Designing a minibinder against a fungal epoxide hydrolase

The site on this fungal epoxide hydrolase posed a problem of mixed chemistry. Alanines, a valine, a tyrosine and a leucine offered nonpolar surface, but among them lay an aspartate and several lysines, each lysine carrying a charged tip on a flexible hydrocarbon stem. A binder had to cover this surface while leaving the charges either paired or in water.

Target sequence: MSQYKAVVFDIGGVVAQSPLAGIAKYEKKHGIPVKYIDANIAARNDSGGAFQRMERGELHPPKFYAIFGAELSEPGNIEVYKKYLKLKGRPIPDLPKEGYKIDGEELFHMMMGEAKNLDPLVVNAIKKLNASGKFKVAALTNNYQPAEGADKDESILSSDSHSPQAVNLRELFHEFVESSKTGMRKPNPKIYQHTCDLIGVKLEESIFLDDIGTNLKAAKKLGMATIQVNIGESRKAIQQLEKLTGLSLIDDSKL

Starting binder, 85 residues: GIDDLVRRLERSMPPELRRKFKKFVRDFDGLFVKYQDEEDSEDDDEEKRQRKRAEKLRALILDFLEEEGKEDPEARRLYERLARQ

Predicted structure:
Amino acid sequence: MSQYKAVVFDIGGVVAQSPLAGIAKYEKKHGIPVKYIDANIAARNDSGGAFQRMERGELHPPKFYAIFGAELSEPGNIEVYKKYLKLKGRPIPDLPKEGYKIDGEELFHMMMGEAKNLDPLVVNAIKKLNASGKFKVAALTNNYQPAEGADKDESILSSDSHSPQAVNLRELFHEFVESSKTGMRKPNPKIYQHTCDLIGVKLEESIFLDDIGTNLKAAKKLGMATIQVNIGESRKAIQQLEKLTGLSLIDDSKL
Amino acid sequence: GIDDLVRRLERSMPPELRRKFKKFVRDFDGLFVKYQDEEDSEDDDEEKRQRKRAEKLRALILDFLEEEGKEDPEARRLYERLARQ
């Protein structure tokens, strides 16, 4: 008998494709160095960066777009990128003093456009967990909420999406926890506890799947079991979930 | 350890250099968490994590002081003192 009573899934990069691939595509399209944008978002983590504020529901598209773009366009971001390179032990190339002009709306749309399709292996595993009757299944996603009256937004990661895929996705879960609606985002310990409270389980009784290492470390520190989902390796992640749950979660016909 | 060094350096810096240094440390912490802590699959050992952080932050503090020391005599003085250790 598994000691676990719940499975908590991230959405982007786990059930759906990761929006992070859109950053790399934007960088390539605009001649911006690899990881330049990602590093500048990361360095602003708990200091109130626009992306983090949006995920906490403190800032909404469309107002978010201009603020996000302006923030990423600041000349001082060059120094942040140099620190990233030094941290990784990589040489410093010639970089423009003024930084790069970054269009926050285009960037954001490229990011959210990556999350178009659900991973059928993960969806099937969730359906099997539900069919077993043995587990509570929840989503815990860092997402966003468009402002009231904004243009219709059908992204899977939008809290307001009514697309058939978004509706079907939400129906898979006993609870669907969204950073944009709670005022908290991963890796804040409170959102993990909130999720477990909603589904009526202890943190130690829960298995958490995410693609982002800092989110997994926060969950592990709280006593949750963790499974990292690497790009293109969802099968390996589901096999780990099979071991922890004691259930067959993969169809044999897909050998 | 490294946190004591950071506090000592901050206290000895004039206000403009101190503001730059505080931003430098905050940027480092955000980047370290994202790109070193996240990528270390064997990082269950908090002591090892803290040693790695200390090593990298100390090296980057020396780089920061050397660069600022090109135009700021106090940064130059701090660089020369720290580099001897």
């Amino acid at each position: 008998m598994s000691q676990y009573k719940a499975v908590v899934f991230d959405i982007g990069g786990v059930v759906a494709q990761s929006p992070l691939a859109g950053i790399a595509k934007y960088e390539k399209k605009h001649g911006i160095p690899v990881k330049y944008i990602d590093a500048n978002i990361a360095a602003r983590n708990d200091s109130g960066g626009a992306f983090q504020r949006m995920e906490r529901g403190e800032l909404h598209p469309p107002k978010f777009y201009a603020i996000f773009g302006a923030e990423l366009s600041e000349p001082g971001n060059i120094e942040v990128y140099k620190k990233y390179l030094k941290l990784k032990g990589r040489p410093i190339p010639d970089l423009p003093k003024e930084g790069y002009k970054i269009d926050g709306e285009e960037l954001f749309h490229m990011m959210m456009g990556e999350a178009k399709n659900l991973d059928p292996l993960v969806v099937n595993a969730i359906k099997k967990l539900n069919a077993s009757g043995k587990f509570k299944v929840a989503a815990l996603t860092n997402n966003y909420q468009p402002a009231e009256g904004a243009d219709k937004d059908e992204s899977i990661l939008s809290s307001d999406s009514h697309s058939p895929q978004a509706v079907n996705l939400r129906e898979l879960f006993h609870e669907f926890v969204e950073s944009s609606k709670t005022g908290m985002r991963k890796p804040n310990p409170k959102i993990y506890q909130h999720t477990c409270d909603l589904i009526g389980v202890k943190l130690e009784e829960s298995i958490f799947l995410d693609d982002i290492g800092t989110n997994l470390k926060a969950a592990k520190k709280l006593g949750m079991a963790t499974i990292q989902v690497n790009i293109g390796e969802s099968r390996k992640a589901i096999q780990q979930l099979e071991k922890l749950t004691g259930l067959s979660l993969i169809d044999d016909s897909k050998l | 350890g490294i946190d004591d060094l950071v506090r000592r350096l901050e206290r000895s810096m004039p206000p403009e250099l101190r503001r730059k240094f505080k931003k430098f440390v905050r940027d480092f912490d955000g980047l370290f968490v994202k790109y070193q802590d996240e990528e270390d699959s064997e990082d269950d050992d908090e002591e090892k994590r803290q040693r790695k952080r200390a090593e990298k932050l100390r090296a980057l503090i020396l780089d920061f002081l050397e660069e600022e020391g090109k135009e700021d005599p106090e940064a130059r003085r701090l660089y020369e003192r720290l580099a001897r250790q």

All structures and outcomes here came from a computational model and, though plausible, were not checked by experiment.

The starting binder met the target mainly through its second helix. There, Leu31 lay against target Ala39, Ala43, Lys83 and Tyr84, with binder Tyr35 one turn along. Binder Asp27, Asp37 and Glu39 formed salt bridges with target Lys83, Lys217 and Lys88, respectively. From the third helix, Lys56 reached target Leu87 and Leu60 reached target Lys86. Each round mutated the running best, initially this design, and mutations were kept only if they improved on it.

Round 1. Mutating Gln36 to Arg in the second helix gave a poorer predicted binder. The glutamine had only grazed target Leu87, and the variant could not be placed reliably on the target. Added positive charge may have been unwelcome near the target's lysines.

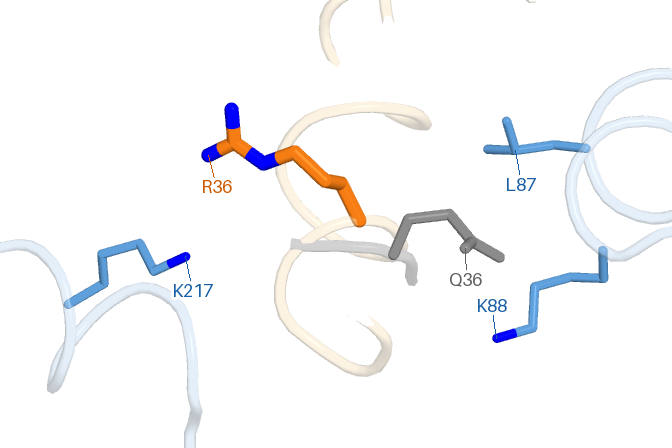
Gln36 to Arg, with the old side chain in gray, the new one in orange, and target Leu87, Lys88 and Lys217 in blue. Throughout, dashed lines are the polar contacts of just the one model drawn; a bond that most other predictions lack is treated as absent in the text.

Round 2. With Phe24 to Trp and Tyr35 to Asp, both in the second helix, the design was a far poorer predicted binder. Phe24 had rested on target Lys83, while Tyr35 had touched target Ala39 and Tyr84 and hydrogen-bonded to Asp38 and the Ala39 backbone. No dependable complex emerged. Replacing that ring with a negative charge near target Asp38 was a plausible cause, though the bulkier tryptophan may have contributed.

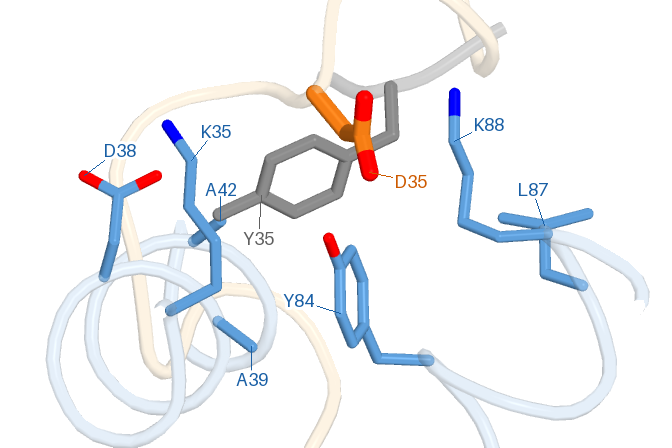
Tyr35 to Asp, overlaid on the earlier pose, with target residues including Asp38, Ala39 and Tyr84.

Round 3. Leu31 to Ala, Val33 to Gln and Asp37 to Tyr together made a much poorer predicted binder, with no settled position on the target. Alanine removed most of a central nonpolar side chain, and tyrosine could not replace the salt bridge to target Lys217. Val33 had merely brushed target Thr214. The separate costs could not be distinguished.

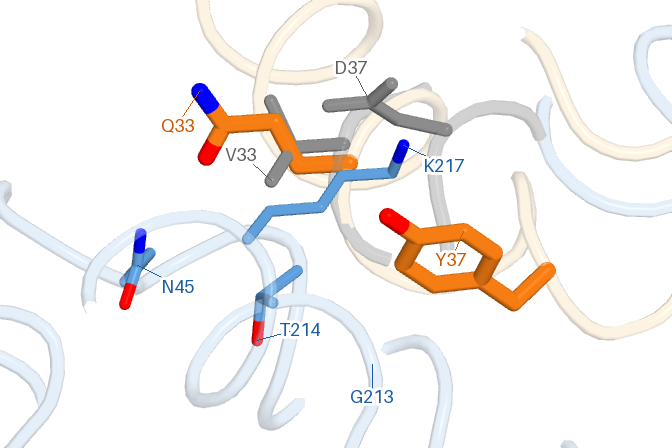
Asp37 to Tyr and Val33 to Gln, overlaid on the earlier pose, with target Asn45, Gly213, Thr214 and Lys217.

Round 4. Changing Leu60 to Trp in the third helix left an about equally good predicted binder. Leucine had touched target Lys86, and the larger ring reached Lys83 and Leu87 as well, but binder Lys56 lost its hydrogen bond to the target Leu87 backbone. Gain and loss may have cancelled, and leucine stayed.

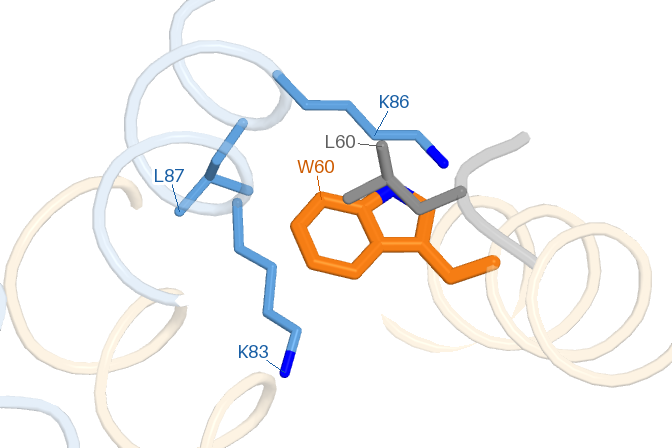
Leu60 to Trp, with target Lys83, Lys86 and Leu87.

Round 5. A poorer predicted binder came from Gly30 to Trp in the second helix and Asp43 to Glu in the following loop. Gly30 had sat just within reach of target Ala42 and Ala43, whereas binder Asp43 had no lasting contact. The large ring may have crowded the interface, but the variant's placement was too uncertain to tell.

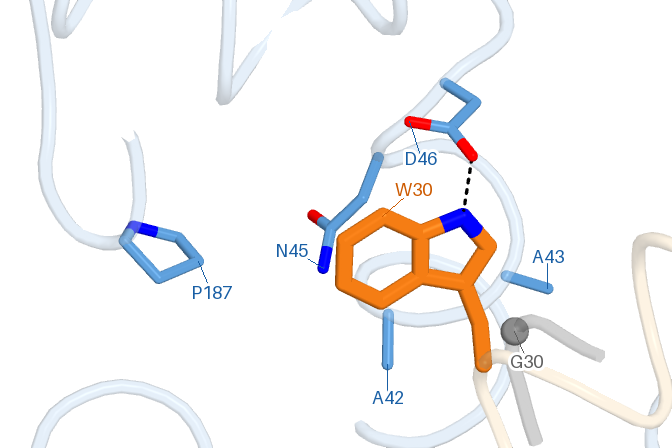
Gly30 to Trp, with target residues including Ala42, Ala43 and Asn45.

Round 6. Phe24 to Arg, Gly30 to Met and Leu31 to Glu produced a far poorer predicted binder, for which no convincing complex was found. In the old arrangement, glutamate would have brought a charge onto the nonpolar patch that Leu31 covered, arginine would have faced target Lys83, and methionine would have needed room beside target Ala42 and Ala43. Any of these could have hurt.

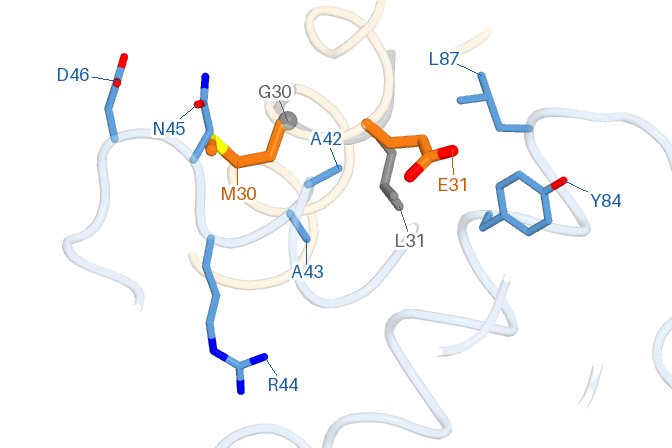
Leu31 to Glu and Gly30 to Met, overlaid on the earlier pose, with target residues including Ala42, Ala43 and Tyr84.

Round 7. After Arg26 to Tyr and Lys34 to Asn in the second helix, the design was a much poorer predicted binder and lacked a clear docking position. Arg26 had made only glancing contact with target Ala43, while Lys34 had leaned on target Ala42. Short, polar asparagine may have been a poor substitute for lysine's long stem, although neither mutation was tested alone.

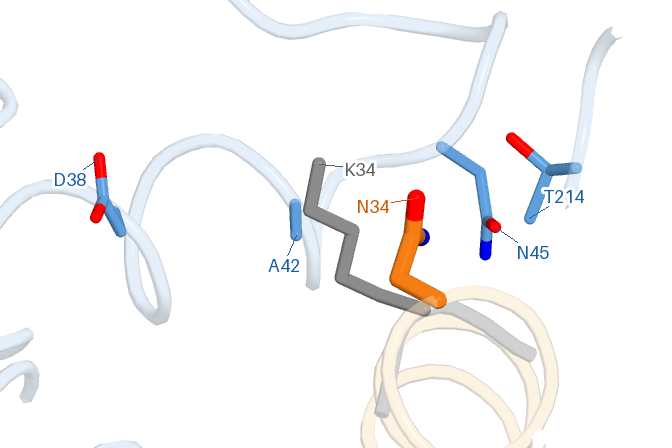
Lys34 to Asn, with target Asp38, Ala42, Asn45 and Thr214.

Round 8. Combining Phe24 to Val, Phe32 to Tyr and Glu38 to Leu, all in the second helix, gave a far poorer predicted binder. Only Phe24 had made a firm contact, with target Lys83; Phe32 had skimmed target Leu87, and Glu38 had no regular partner. Losing the ring at position 24 may have mattered, but without a trustworthy complex the cause remained open.

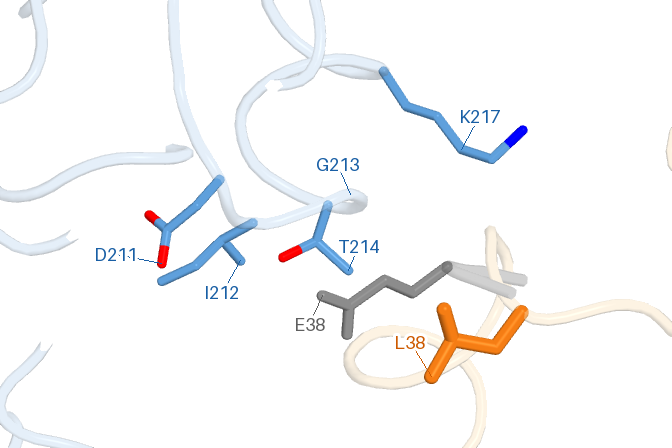
Glu38 to Leu, overlaid on the earlier pose, with target residues including Gly213, Thr214 and Lys217.

Round 9. Asp27 to Arg with Glu38 to Thr yielded a much poorer predicted binder that could not be positioned with confidence. Asp27 had touched target Ala43 and paired with target Lys83. Reversing its charge probably turned attraction into repulsion, though the second mutation also removed an acid near a lysine-rich surface.

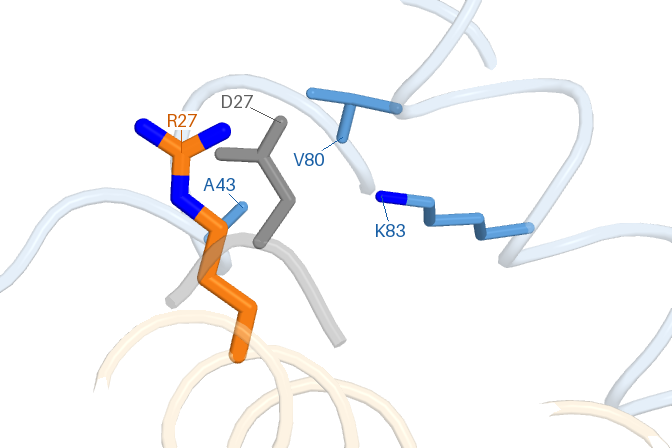
Asp27 to Arg, with target Ala43, Val80 and Lys83.

Round 10. The variant carrying Asp27 to Leu and, in the loop, Asp44 to Asn was a far poorer predicted binder, and its placement was unresolved. Leucine could not form the salt bridge to target Lys83, and Asp44 had held no steady contact. As in the previous round, two acids disappeared, so either the specific pairing or the overall charge could have mattered.

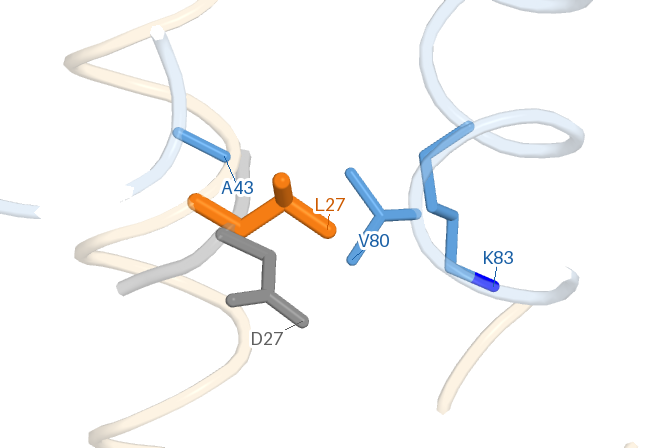
Asp27 to Leu, with target Ala43, Val80 and Lys83.

Round 11. Lys34 to Arg, together with Arg49 to Tyr in the third helix, made a better predicted binder, and both entered the running best. Arg34 kept the contact with target Ala42 and added a salt bridge to target Asp38, although it approached the like charge of target Lys35. Position 49, previously without a partner, now set its tyrosine against target Lys217, while binder Asp37 stopped packing there. Either mutation could have supplied the gain.

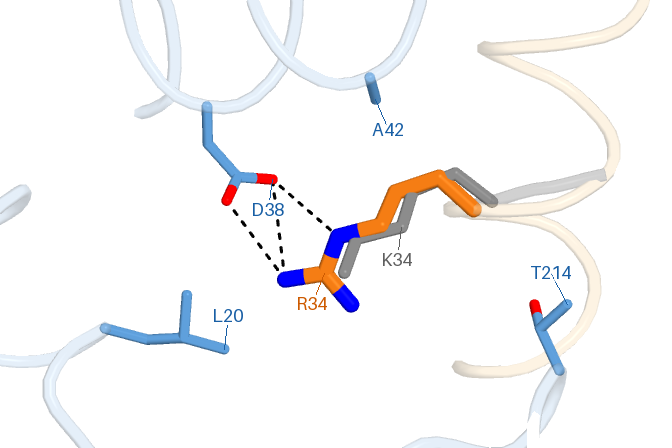
Lys34 to Arg, with target Leu20, Asp38, Ala42 and Thr214.

Round 12. Leu31 to Val, Tyr35 to Val and Lys56 to Val resulted in a poorer predicted binder. Val31 retained target Ala43 and Tyr84 and gained Leu87, but lost Ala39 and Lys83. Val35 touched target Tyr84, Leu87 and Lys88, without tyrosine's hydrogen bonds to Asp38 and Ala39. Val56 still met target Leu87 but no longer bonded to its backbone, and binder Asp27 lost its salt bridge. New packing, including binder Phe28 on target Leu87, apparently did not make up for the shorter side chains.

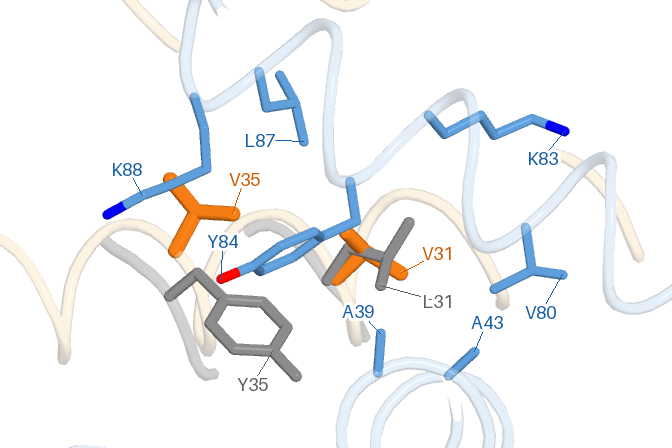
Leu31 to Val and Tyr35 to Val, with target residues including Ala39, Ala43, Tyr84 and Leu87.

Round 13. With Ser12 to Thr in the first helix, the design was neither a better nor a poorer predicted binder. Neither side chain engaged the target consistently, and the mutation was not kept.

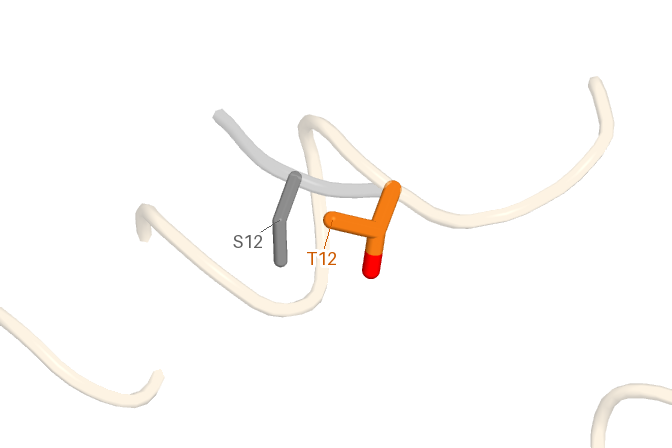
Ser12 to Thr, with no target residue near enough to draw.

Round 14. Mutating Leu60 to Glu made a far poorer predicted binder, with no reliable bound arrangement. An acid might have seemed a natural partner for target Lys86. Yet leucine and tryptophan had both been tolerated, which suggested that this position relied on nonpolar contact with the lysine's stem.

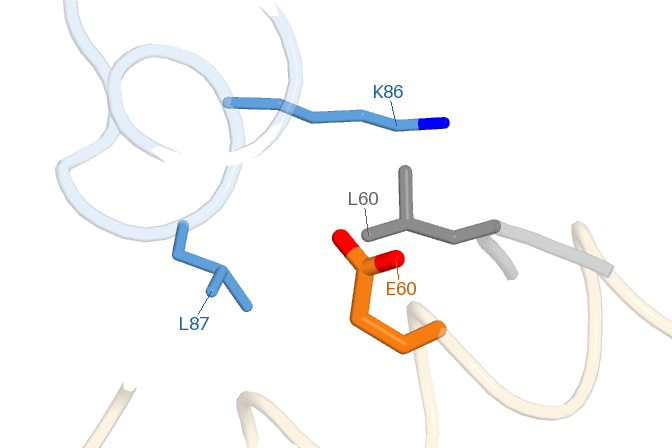
Leu60 to Glu, with target Lys86 and Leu87.

Round 15. Ser12 to Thr, Lys20 to Arg in the second helix and Ser41 to Pro in the loop gave a better predicted binder, and all three were carried forward. Positions 12 and 20 stayed out of steady contact, while Pro41, unlike serine, lightly touched target Gly213 and Gln228. Elsewhere, binder Glu38 gained a salt bridge to target Lys88, and binder Asp44 settled against target Lys220. Proline restricts the backbone and may have held these neighbors in useful positions.

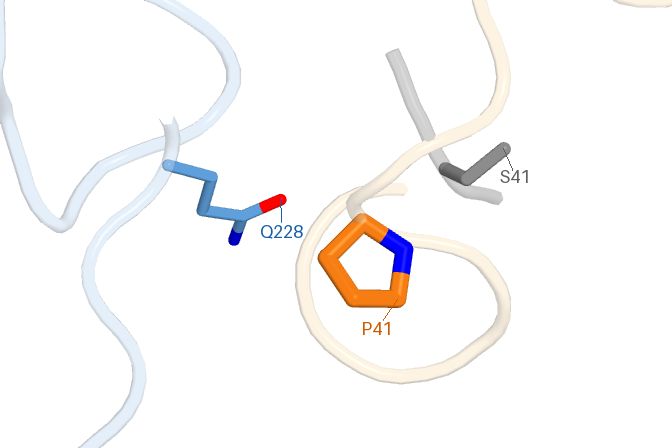
Ser41 to Pro, with target Gln228.

Round 16. Reverting Pro41 to Ser left a poorer predicted binder, so proline stayed. The light contacts with target Gly213 and Gln228 vanished, as did a hydrogen bond from binder Asp37 to the target Thr214 backbone. This isolated a contribution from proline, plausibly through the shape of the loop.

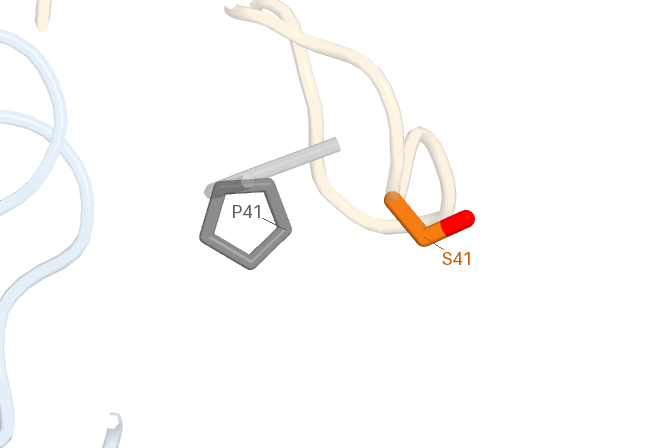
Pro41 to Ser, with the old binder overlaid on the new pose and no target residue near enough to draw.

Round 17. Arg34 to Met produced a better predicted binder, which became the running best. Methionine gave up the salt bridge to target Asp38 but removed the like charge beside target Lys35, and it nestled against both residues as well as target Ala39, Ala42 and Tyr84. Considered alongside lysine, asparagine and arginine, it suggested that a long, flexible, uncharged side chain suited this spot.

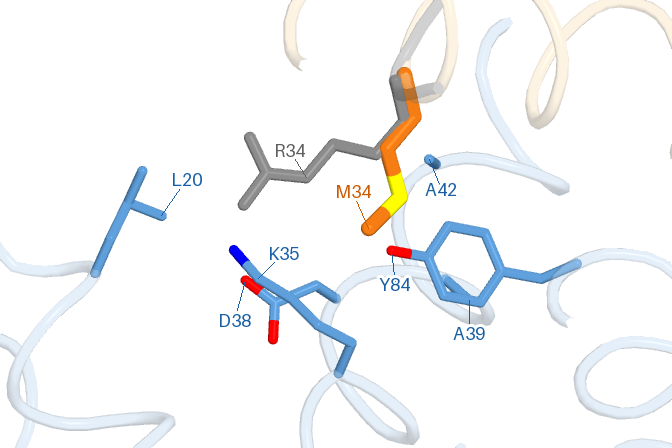
Arg34 to Met, with target residues including Lys35, Asp38, Ala39, Ala42 and Tyr84.

The design from round 17 was the best overall and a far better predicted binder than the start, with a confidently modelled interface. It carried Ser12 to Thr, Lys20 to Arg, Lys34 to Met, Ser41 to Pro and Arg49 to Tyr.

Final sequence: GIDDLVRRLERTMPPELRRRFKKFVRDFDGLFVMYQDEEDPEDDDEEKYQRKRAEKLRALILDFLEEEGKEDPEARRLYERLARQ

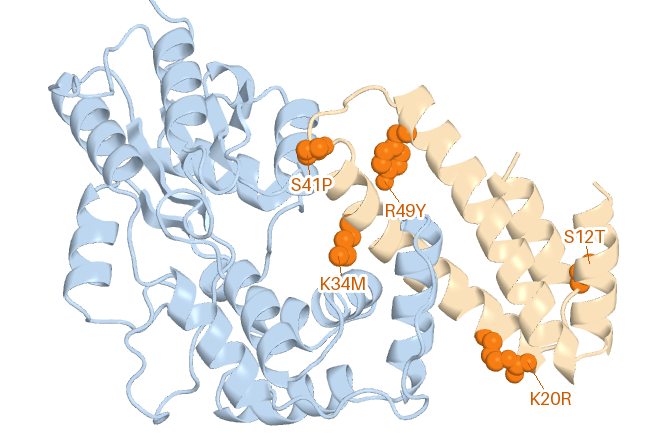
The final complex, with the target in pale blue, the binder in pale orange and side chains that differ from the start as orange spheres.

The predictions favored a nonpolar center on the binder's second helix, with Leu31 and Met34 covering target Ala39, Ala42, Ala43 and Tyr84. Aromatic residues flanked it, Phe24 on target Lys83 and Tyr35, in the final model, on target Leu87 and Lys88. On the third helix, Lys56 bonded to the target Leu87 backbone, and position 60 was best kept hydrophobic. Proline was preferred to serine at loop position 41.

Around that center, the favored design met lysines with acids: binder Glu38 paired with target Lys35 and Lys88, Glu39 with target Lys88, Asp44 with target Lys220, and Asp63 with target Lys86. The predictions disfavored glutamate at binder position 60 and arginine at 36. They also argued against shrinking or charging Leu31 and Tyr35, enlarging Gly30, and replacing Phe24, Asp27 or Asp37, though less firmly, because those mutations were only tried in combination.